Engineer: The target is an acetyltransferase (GNAT) family protein from Eubacteriales.

Target sequence: MVAYYLDNRKIVGYYSLLLQEDNQCELNNLSVLPDYRHNNIGTALLNDAFIRAKNMGCVKINIGIVEENKILRKWYEDNGFTHTGIKKYDFFPFTCGYMEKPLQSKF

Starting nanobody, numbered sequentially along the chain: QLQLVESGGGLVQAGGSLRLSCTASGSGYDMGWFRQGPGKEREFVAVIMASDGIAYYVDSVKGRFTISRDNAKNTLYLQMNSLKSEDTAVYYCAAFGLYRPDTHYWGKGTRVTVSS

A model of the two together, with the target as the first chain:
């Protein structure tokens, strides 16, 4: 599923969630338009993703990042994600980093 | 199901330029270009990350190729400058996620031929 953040009926950010095995969700492509990035829209989208993932029955959110992107890794860590591993794929010039966040049911 | 349609391929002289386009039927993926030259395996060319717009390239095209994306049009571009005969290939648009990048969608490809 895909969720959008709107400002005056314009899409300025989005993310996608994919339900996976064992009640896990994959969060993909959380993005905010460059002109809107300094307004906490990314954090609002991420918090919405936590709520939607819980409602889908997920007990954990998984993400992949470019391992070399230290700024993005820090941002996810500040939002409760833990780095769990890396994988180097022969077809990429970068390393994939894996992170996860456990989720609690609110009700 | 995501559909990817490439365009912009053709015949070009060495040292010339070409711009490839790929239009996606949906959003929510990182996007990139791969290519397959005659008698070779498909290889990575470039990717642009949706999250921050940072681009990554294979070393052989750095400084010559530029990947870009228009999110409003769901369109990916590859500007190819200073083309070499070694760049002759079918260029494929791809859409994927980094958590499981071996699960992704492919276009049918657009042929680029660089003559010397």
């Amino acid at each position: 599923m895909v969720a959008y953040y709107l400002d005056n009926r314009k899409i300025v950010g989005y993310y996608s969630l994919l339900l996976q095995e064992d009640n896990q969700c994959e969060l993909n492509n959380l993005s905010v338009l460059p002109d809107y990035r300094h307004n906490n829209i990314g954090t609002a989208l991420l918090n919405d993703a936590f709520i939607r993932a819980k409602n889908m029955g997920c007990v954990k959110i998984n993400i992949g990042i470019v391992e070399e992107n230290k700024i993005l890794r820090k941002w996810y860590e500040d939002n409760g994600f833990t780095h769990t591993g890396i994988k180097k794929y022969d077809f990429f010039p970068f390393t994939c980093g894996y992170m996860e966040k456990p989720l609690q049911s609110k009700f | 199901q995501l559909q990817l349609v490439e365009s912009g391929g053709g015949l070009v002289q060495a040292g010339g330029s070409l711009r490839l386009s790929c239009t996606a039927s949906g959003s929510g993926y990182d996007m990139g270009w791969f290519r397959q030259g005659p008698g070779k395996e498909r290889e990575f060319v470039a990717v642009i990350m949706a999250s921050d717009g940072i681009a990554y390239y294979v070393d052989s095209v750095k400084g010559r190729f530029t990947i870009s994306r228009d999110n409003a049009k769901n369109t990916l571009y590859l500007q190819m400058n200073s083309l070499k005969s070694e760049d002759t290939a079918v260029y494929y648009c791809a859409a994927f996620g980094l958590y499981r990048p071996d699960t992704h969608y492919w276009g049918k490809g657009t042929r680029v031929t660089v003559s010397s």

Analyst: Every structure and effect here comes from a prediction model, and none from binding measurements.

Engineer: The first candidate is D52E. The binder's Asp52 hydrogen-bonds to Asn69 in a target loop. Is the mutation likely to hurt the interaction?

Analyst: No, the predicted interaction stays about the same. The longer Glu52 keeps that bond and reaches target Val66, while binder Met49 loses its contact with Val66. The gain and loss may cancel, and the starting design remains the baseline.

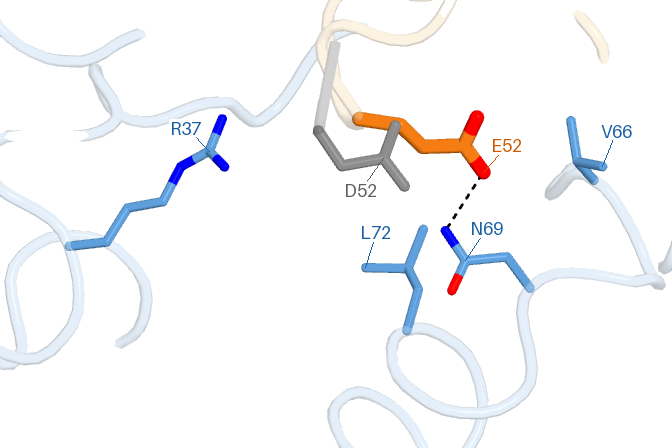
D52E is shown with the old side chain in gray, the new one in orange, and target Arg37, Val66, Asn69 and Leu72 in blue. Only one of the repeated predictions is pictured each time, with dashes for its possible hydrogen bonds; the description keeps to bonds found in a majority of the models.

Engineer: Binder Pro101 rests against Tyr89, Phe91 and Phe92 in an aromatic target loop. What is the effect of P101G?

Analyst: Neutral, as modelled. Gly101 only grazes Tyr89, but binder Leu98 gains contact with target Cys96, which may offset the loss of the proline ring. The baseline stays.

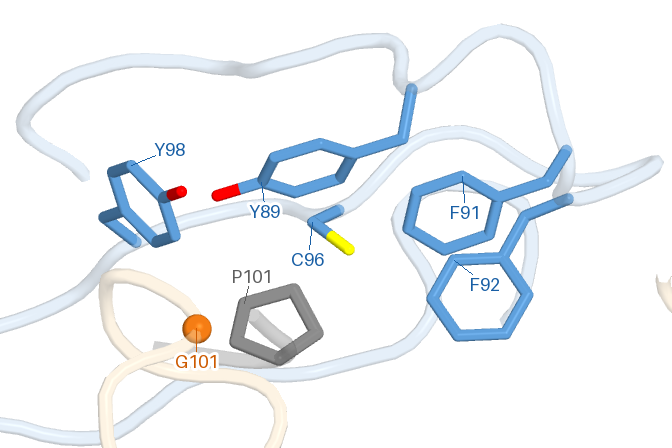
P101G is shown with target Tyr89, Phe91, Phe92, Cys96 and Tyr98.

Engineer: Binder Asp30 hydrogen-bonds to Asn29, a target loop residue. Does D30E strengthen the binder's hold?

Analyst: Yes, predicted binding is stronger, and D30E enters the baseline. Glu30 carries the same charge on a longer side chain, yet it loses the bond and only brushes Asn29. The contacts don't explain the gain.

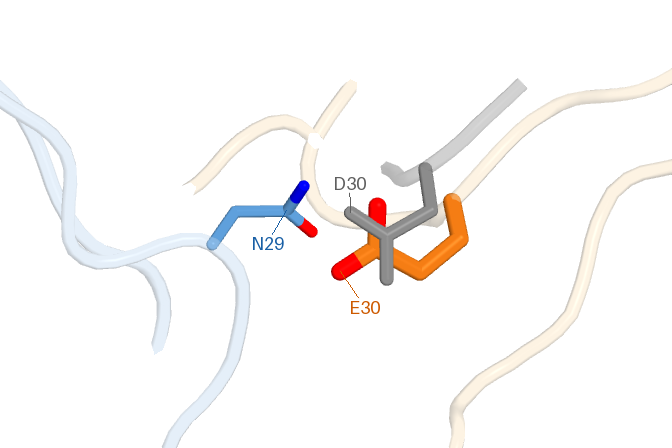
D30E is shown beside target Asn29.

Engineer: Binder Tyr99 lies against the target's strand residues Glu26, Asn62, Ile63 and Tyr98, with a backbone hydrogen bond to that tyrosine. Is Y99F likely to hurt?

Analyst: No, binding is expected to stay about level. Phe99 keeps the packing without the bond, and binder Asn71 loses contact with target Tyr14. The ring seems to matter more than its hydroxyl. The baseline keeps Tyr99.

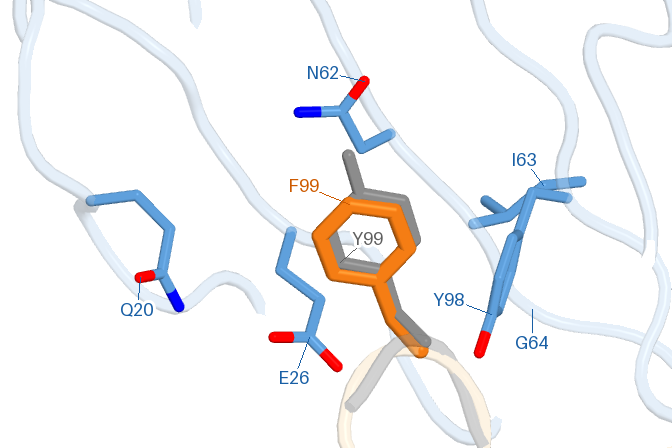
Y99F is shown among target Glu26, Asn62, Ile63 and Tyr98.

Engineer: Binder Ala50 sits against target Asn29. What does A50Y do to binding?

Analyst: Neutral is the prediction. Tyr50 still meets Asn29 and extends to target Tyr14, but binder Asn71 loses its own contact with Tyr14. That looks like an even trade, and the mutation isn't kept.

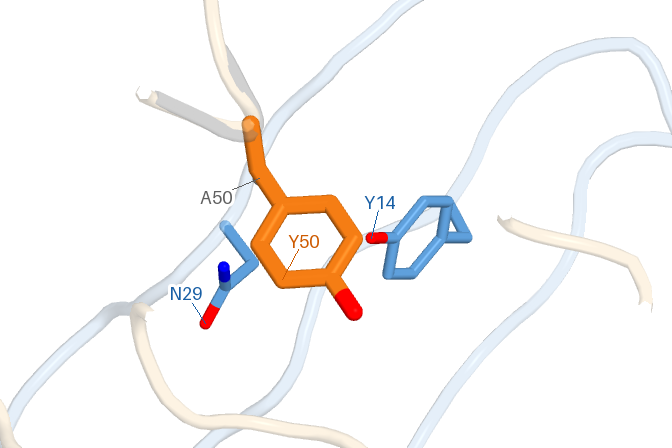
A50Y is shown with target Tyr14 and Asn29.

Engineer: Binder Gly28 makes a backbone hydrogen bond to Ser16 on a target strand. Does G28L tighten the hold?

Analyst: No, computed binding stays roughly where it was. Leu28 keeps the bond and adds packing with target Val2, Tyr14 and Asn29. Elsewhere, binder His104 replaces binder Phe34 against target Phe91. The extra contact apparently adds little, so the baseline stands.

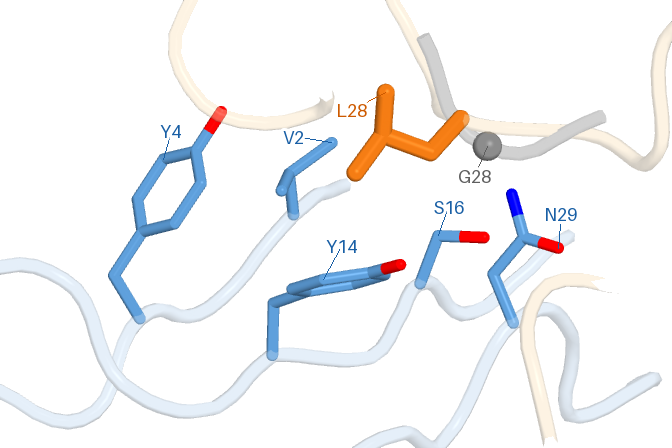
G28L is shown with target Val2, Tyr14, Ser16 and Asn29.

Engineer: The next candidate combines G28P, L98K and P101Q. In the baseline, binder Gly28 bonds to target Ser16, Leu98 contacts target Gly64, Ile65 and Phe94, and Pro101 meets target Tyr89 and Phe92. Is the combination likely to hurt?

Analyst: Yes, predicted binding is far worse, and the candidate is dropped. The binder can't be placed reliably, so there are no new contacts to interpret. Proline restricts the backbone, lysine brings charge to a nonpolar patch, and glutamine puts a polar group beside aromatic rings. This candidate alone can't separate those effects.

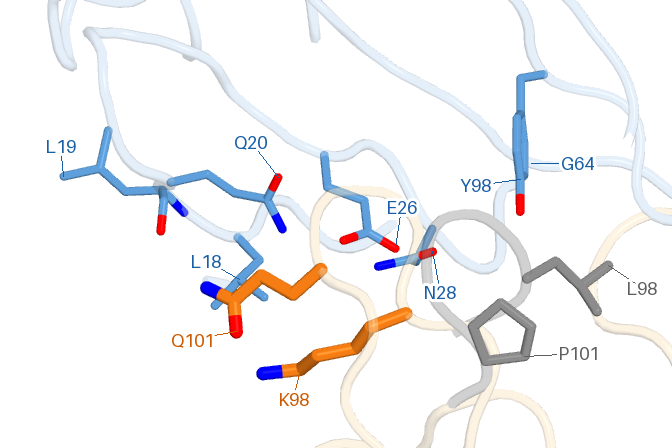
L98K and P101Q are laid onto the earlier design's pose, with target residues including Gln20, Glu26, Asn28, Gly64 and Tyr98.

Engineer: Take L98K alone, replacing the binder leucine that contacts target Gly64, Ile65 and Phe94. What is the effect?

Analyst: Negative, and the predicted loss is large. Again no dependable binding arrangement emerges. Leucine fits a hydrophobic spot between a target strand and the aromatic loop, where burying a charged amine is probably costly. L98K could account for the triple mutant's loss by itself, though that doesn't show the other two mutations are harmless. Leu98 stays.

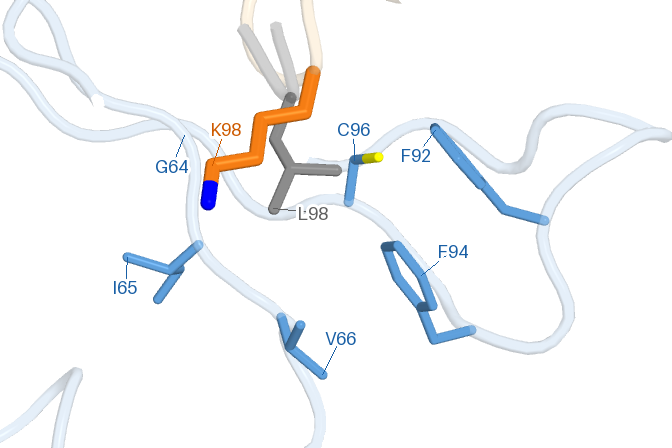
L98K is shown with target Gly64, Ile65, Val66, Phe92, Phe94 and Cys96.

Engineer: Back at binder Gly28, with its backbone bond to target Ser16, does G28A strengthen binding?

Analyst: No, modelled binding hardly moves. Ala28 makes its backbone bond to target Asn28 instead. Binder Ser27 gains a backbone bond to target Asn29, while binder Tyr99 loses the one to target Tyr98. The bonds seem to shuffle without net benefit, and Gly28 remains.

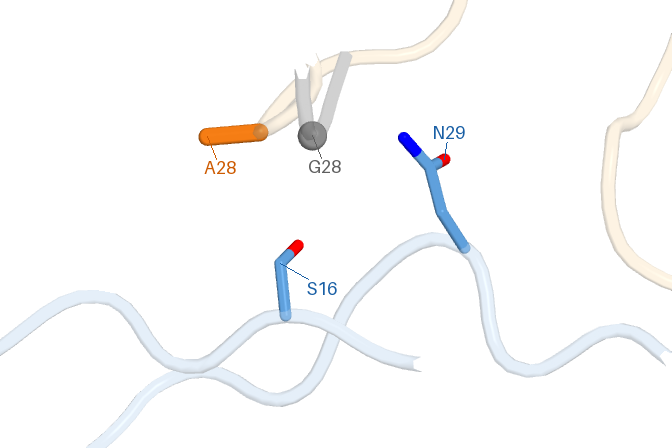
G28A is shown beside target Ser16 and Asn29.

Engineer: A50T changes the binder alanine that rests against target Asn29. Is it likely to harm the interaction?

Analyst: No, the prediction is about the same. Thr50 keeps the packing and adds a hydrogen bond to Asn29, and binder His104 picks up target Phe91. The new bond may only repay the cost of taking polar groups away from water. The baseline is unchanged.

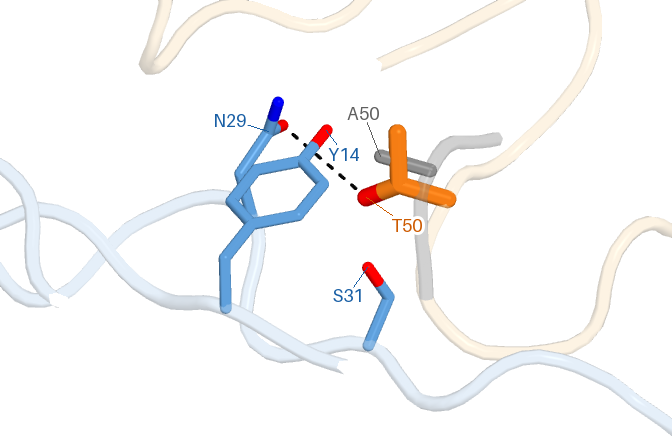
A50T is shown with target Tyr14, Asn29 and Ser31.

Engineer: Binder Ser51 only skims target Leu30, Ser31, Arg37 and Leu72. What is the verdict on S51G?

Analyst: Neutral, by prediction. Gly51 makes similarly faint contact with target Leu30, Ser31, Val32 and Arg37. The serine side chain probably contributes little, but it stays in the baseline.

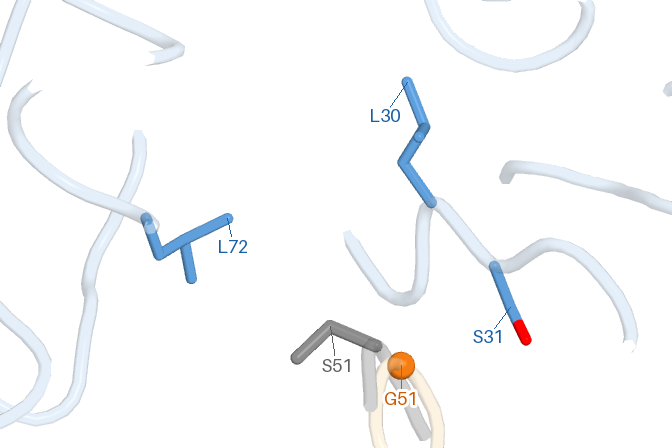
S51G is shown with target Leu30, Ser31 and Leu72.

Engineer: Binder Arg100 has only glancing contact with Gln20 and Glu26 on the target's strands. Does R100A improve the hold?

Analyst: No, expected binding is roughly unchanged. Ala100 is just within reach of Glu26. The arginine seems too loosely engaged in this baseline for its charge to be missed. The mutation isn't carried forward.

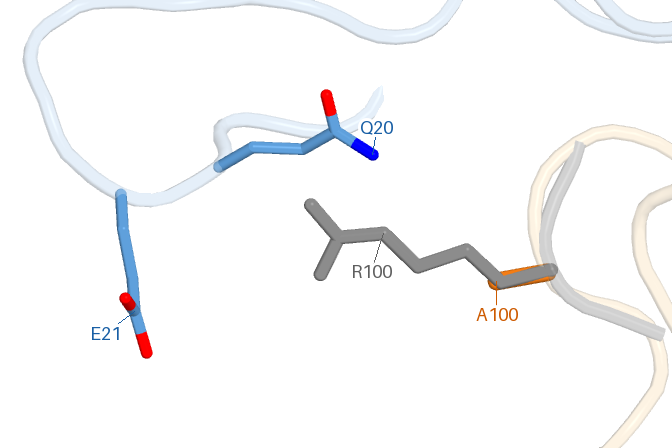
R100A is shown near target Gln20 and Glu21.

Engineer: Binder Tyr56 leans on target Val66 and Phe94. Is Y56H likely to weaken the interaction?

Analyst: No, it is computed to stay much the same. The smaller His56 ring loses Val66 but still meets Phe94, which may be enough here. The baseline retains Tyr56.

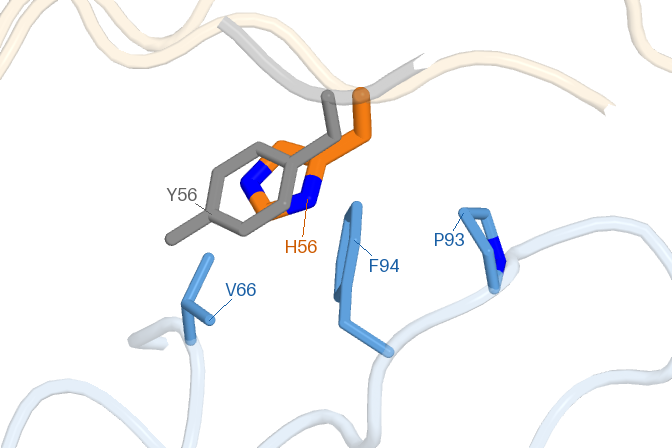
Y56H is shown with target Val66, Pro93 and Phe94.

Engineer: Binder Gly97 scarcely reaches the target's strand residues Glu26 and Asn28. What is the effect of G97T?

Analyst: Positive, as predicted, so it joins D30E in the baseline. Thr97 packs against both residues and hydrogen-bonds to Glu26. Binder Gly28 switches its backbone bond from target Ser16 to Asn29, and binder Tyr99 loses its bond to target Tyr98. Threonine probably helps by filling space that glycine leaves open while offering a hydroxyl to a polar patch.

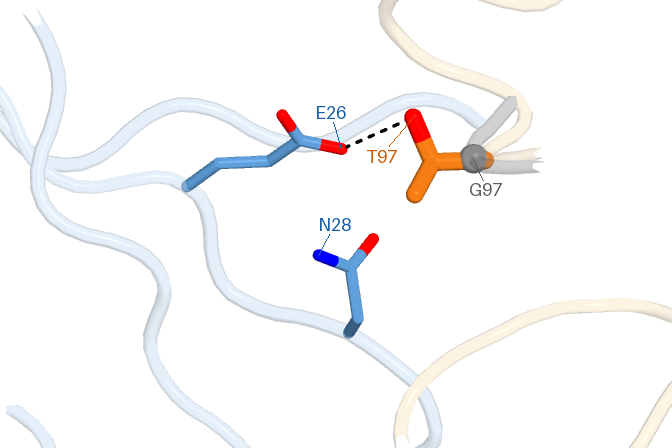
G97T is shown beside target Glu26 and Asn28.

Engineer: Binder Met49 contacts Val66 on a target strand. Does M49I strengthen the hold?

Analyst: Yes, modelled binding strengthens, and M49I is carried forward. Ile49 touches both Val66 and target Phe94, while binder Tyr56 trades Val66 for target Pro93. Binder Gly28 and Glu30 lose the hydrogen bonds they make to target Asn29 in the preceding baseline. The branched, less flexible isoleucine may fit this hydrophobic surface well enough to outweigh those losses.

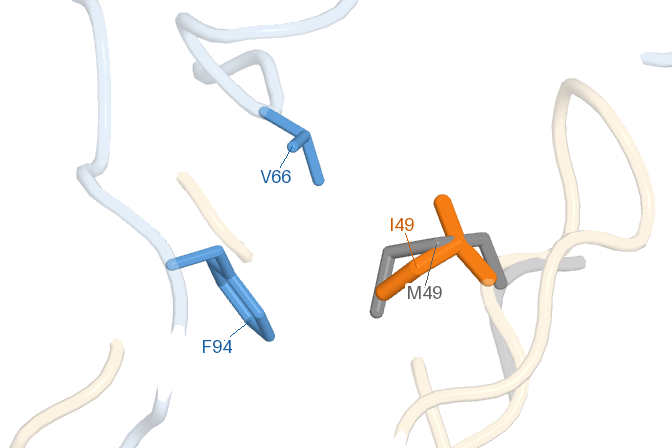
M49I is shown with target Val66 and Phe94.

Engineer: Binder Phe96 lies against Phe92 in the target's aromatic loop. Is F96M likely to hurt?

Analyst: No, predicted binding is about equal. Met96 keeps that contact, and binder Val47 also reaches Phe92. Binder Pro101 gains target Phe91 and loses target Cys96. A sizeable nonpolar side chain seems sufficient even without a ring. Phe96 stays in the baseline.

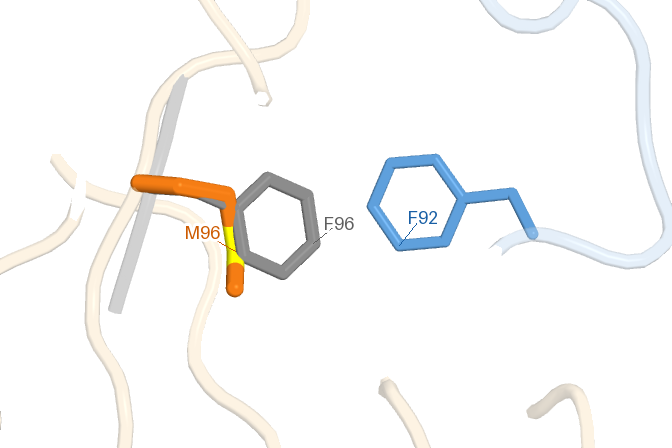
F96M is shown beside target Phe92.

Engineer: Now take Y99F, P101G and H104L together. Binder Tyr99 contacts target Gln20, Glu26, Asn62, Ile63 and Tyr98. Binder Pro101 meets target Tyr89, Phe92 and Cys96, and binder His104 rests on target Phe91. What is the effect?

Analyst: Positive in the prediction, and all three are kept. Phe99 retains its partners except Gln20, Gly101 only brushes target Tyr89, Phe91 and Phe92, and Leu104 stays on Phe91. Binder Phe96 also gains target Phe94.

Leucine may suit the nonpolar face of Phe91 better than histidine does, and glycine may let the binder loop settle differently. Y99F and P101G are each neutral on earlier baselines, but H104L never appears alone, so the credit belongs to the combination.

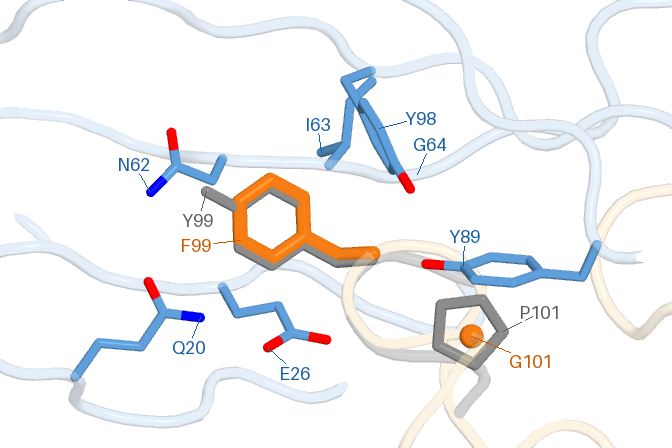
Y99F and P101G are shown with target Glu26, Asn62, Ile63, Tyr89 and Tyr98.

Engineer: Which design ranks best overall?

Analyst: The one carrying D30E, M49I, G97T, Y99F, P101G and H104L. Its predicted binding is far better than the starting design's, and its interface is modelled with confidence.

Its sequence is: QLQLVESGGGLVQAGGSLRLSCTASGSGYEMGWFRQGPGKEREFVAVIIASDGIAYYVDSVKGRFTISRDNAKNTLYLQMNSLKSEDTAVYYCAAFTLFRGDTLYWGKGTRVTVSS

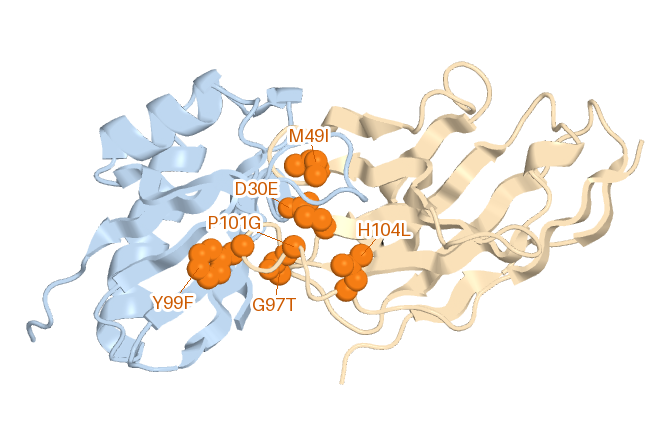
The whole final complex is shown with the target in pale blue, the binder in pale orange, and side chains that differ from the start as orange spheres.

Engineer: What does this target want from a binder?

Analyst: The predictions favor hydrophobic cover over the target's strand from Gly64 to Val66 and its loop from Tyr89 to Phe94. Binder Leu98 bridges the two, as does Ile49, which is preferred to methionine. Binder Phe34, Phe44, Val47, Tyr56, Phe96 and Leu104 line the loop, with histidine tolerated at 56 and methionine at 96.

Beside target Glu26 and Asn28, they favor a small hydrogen-bonding side chain, threonine, at binder position 97. Either aromatic ring tried suits position 99, and the best design combines Phe99 with Gly101 and Leu104. Binder Arg100 forms a salt bridge with target Glu26 in that design, though alanine is tolerated there in an earlier baseline. Glutamate is favored over aspartate at binder position 30, for reasons the contacts leave open.

Added packing or hydrogen bonding at binder positions 28, 50 and 52 brings no clear predicted gain, so more contact alone is a poor guide. The clearest thing to avoid is lysine, and by inference other charged side chains, in place of the binder's Leu98.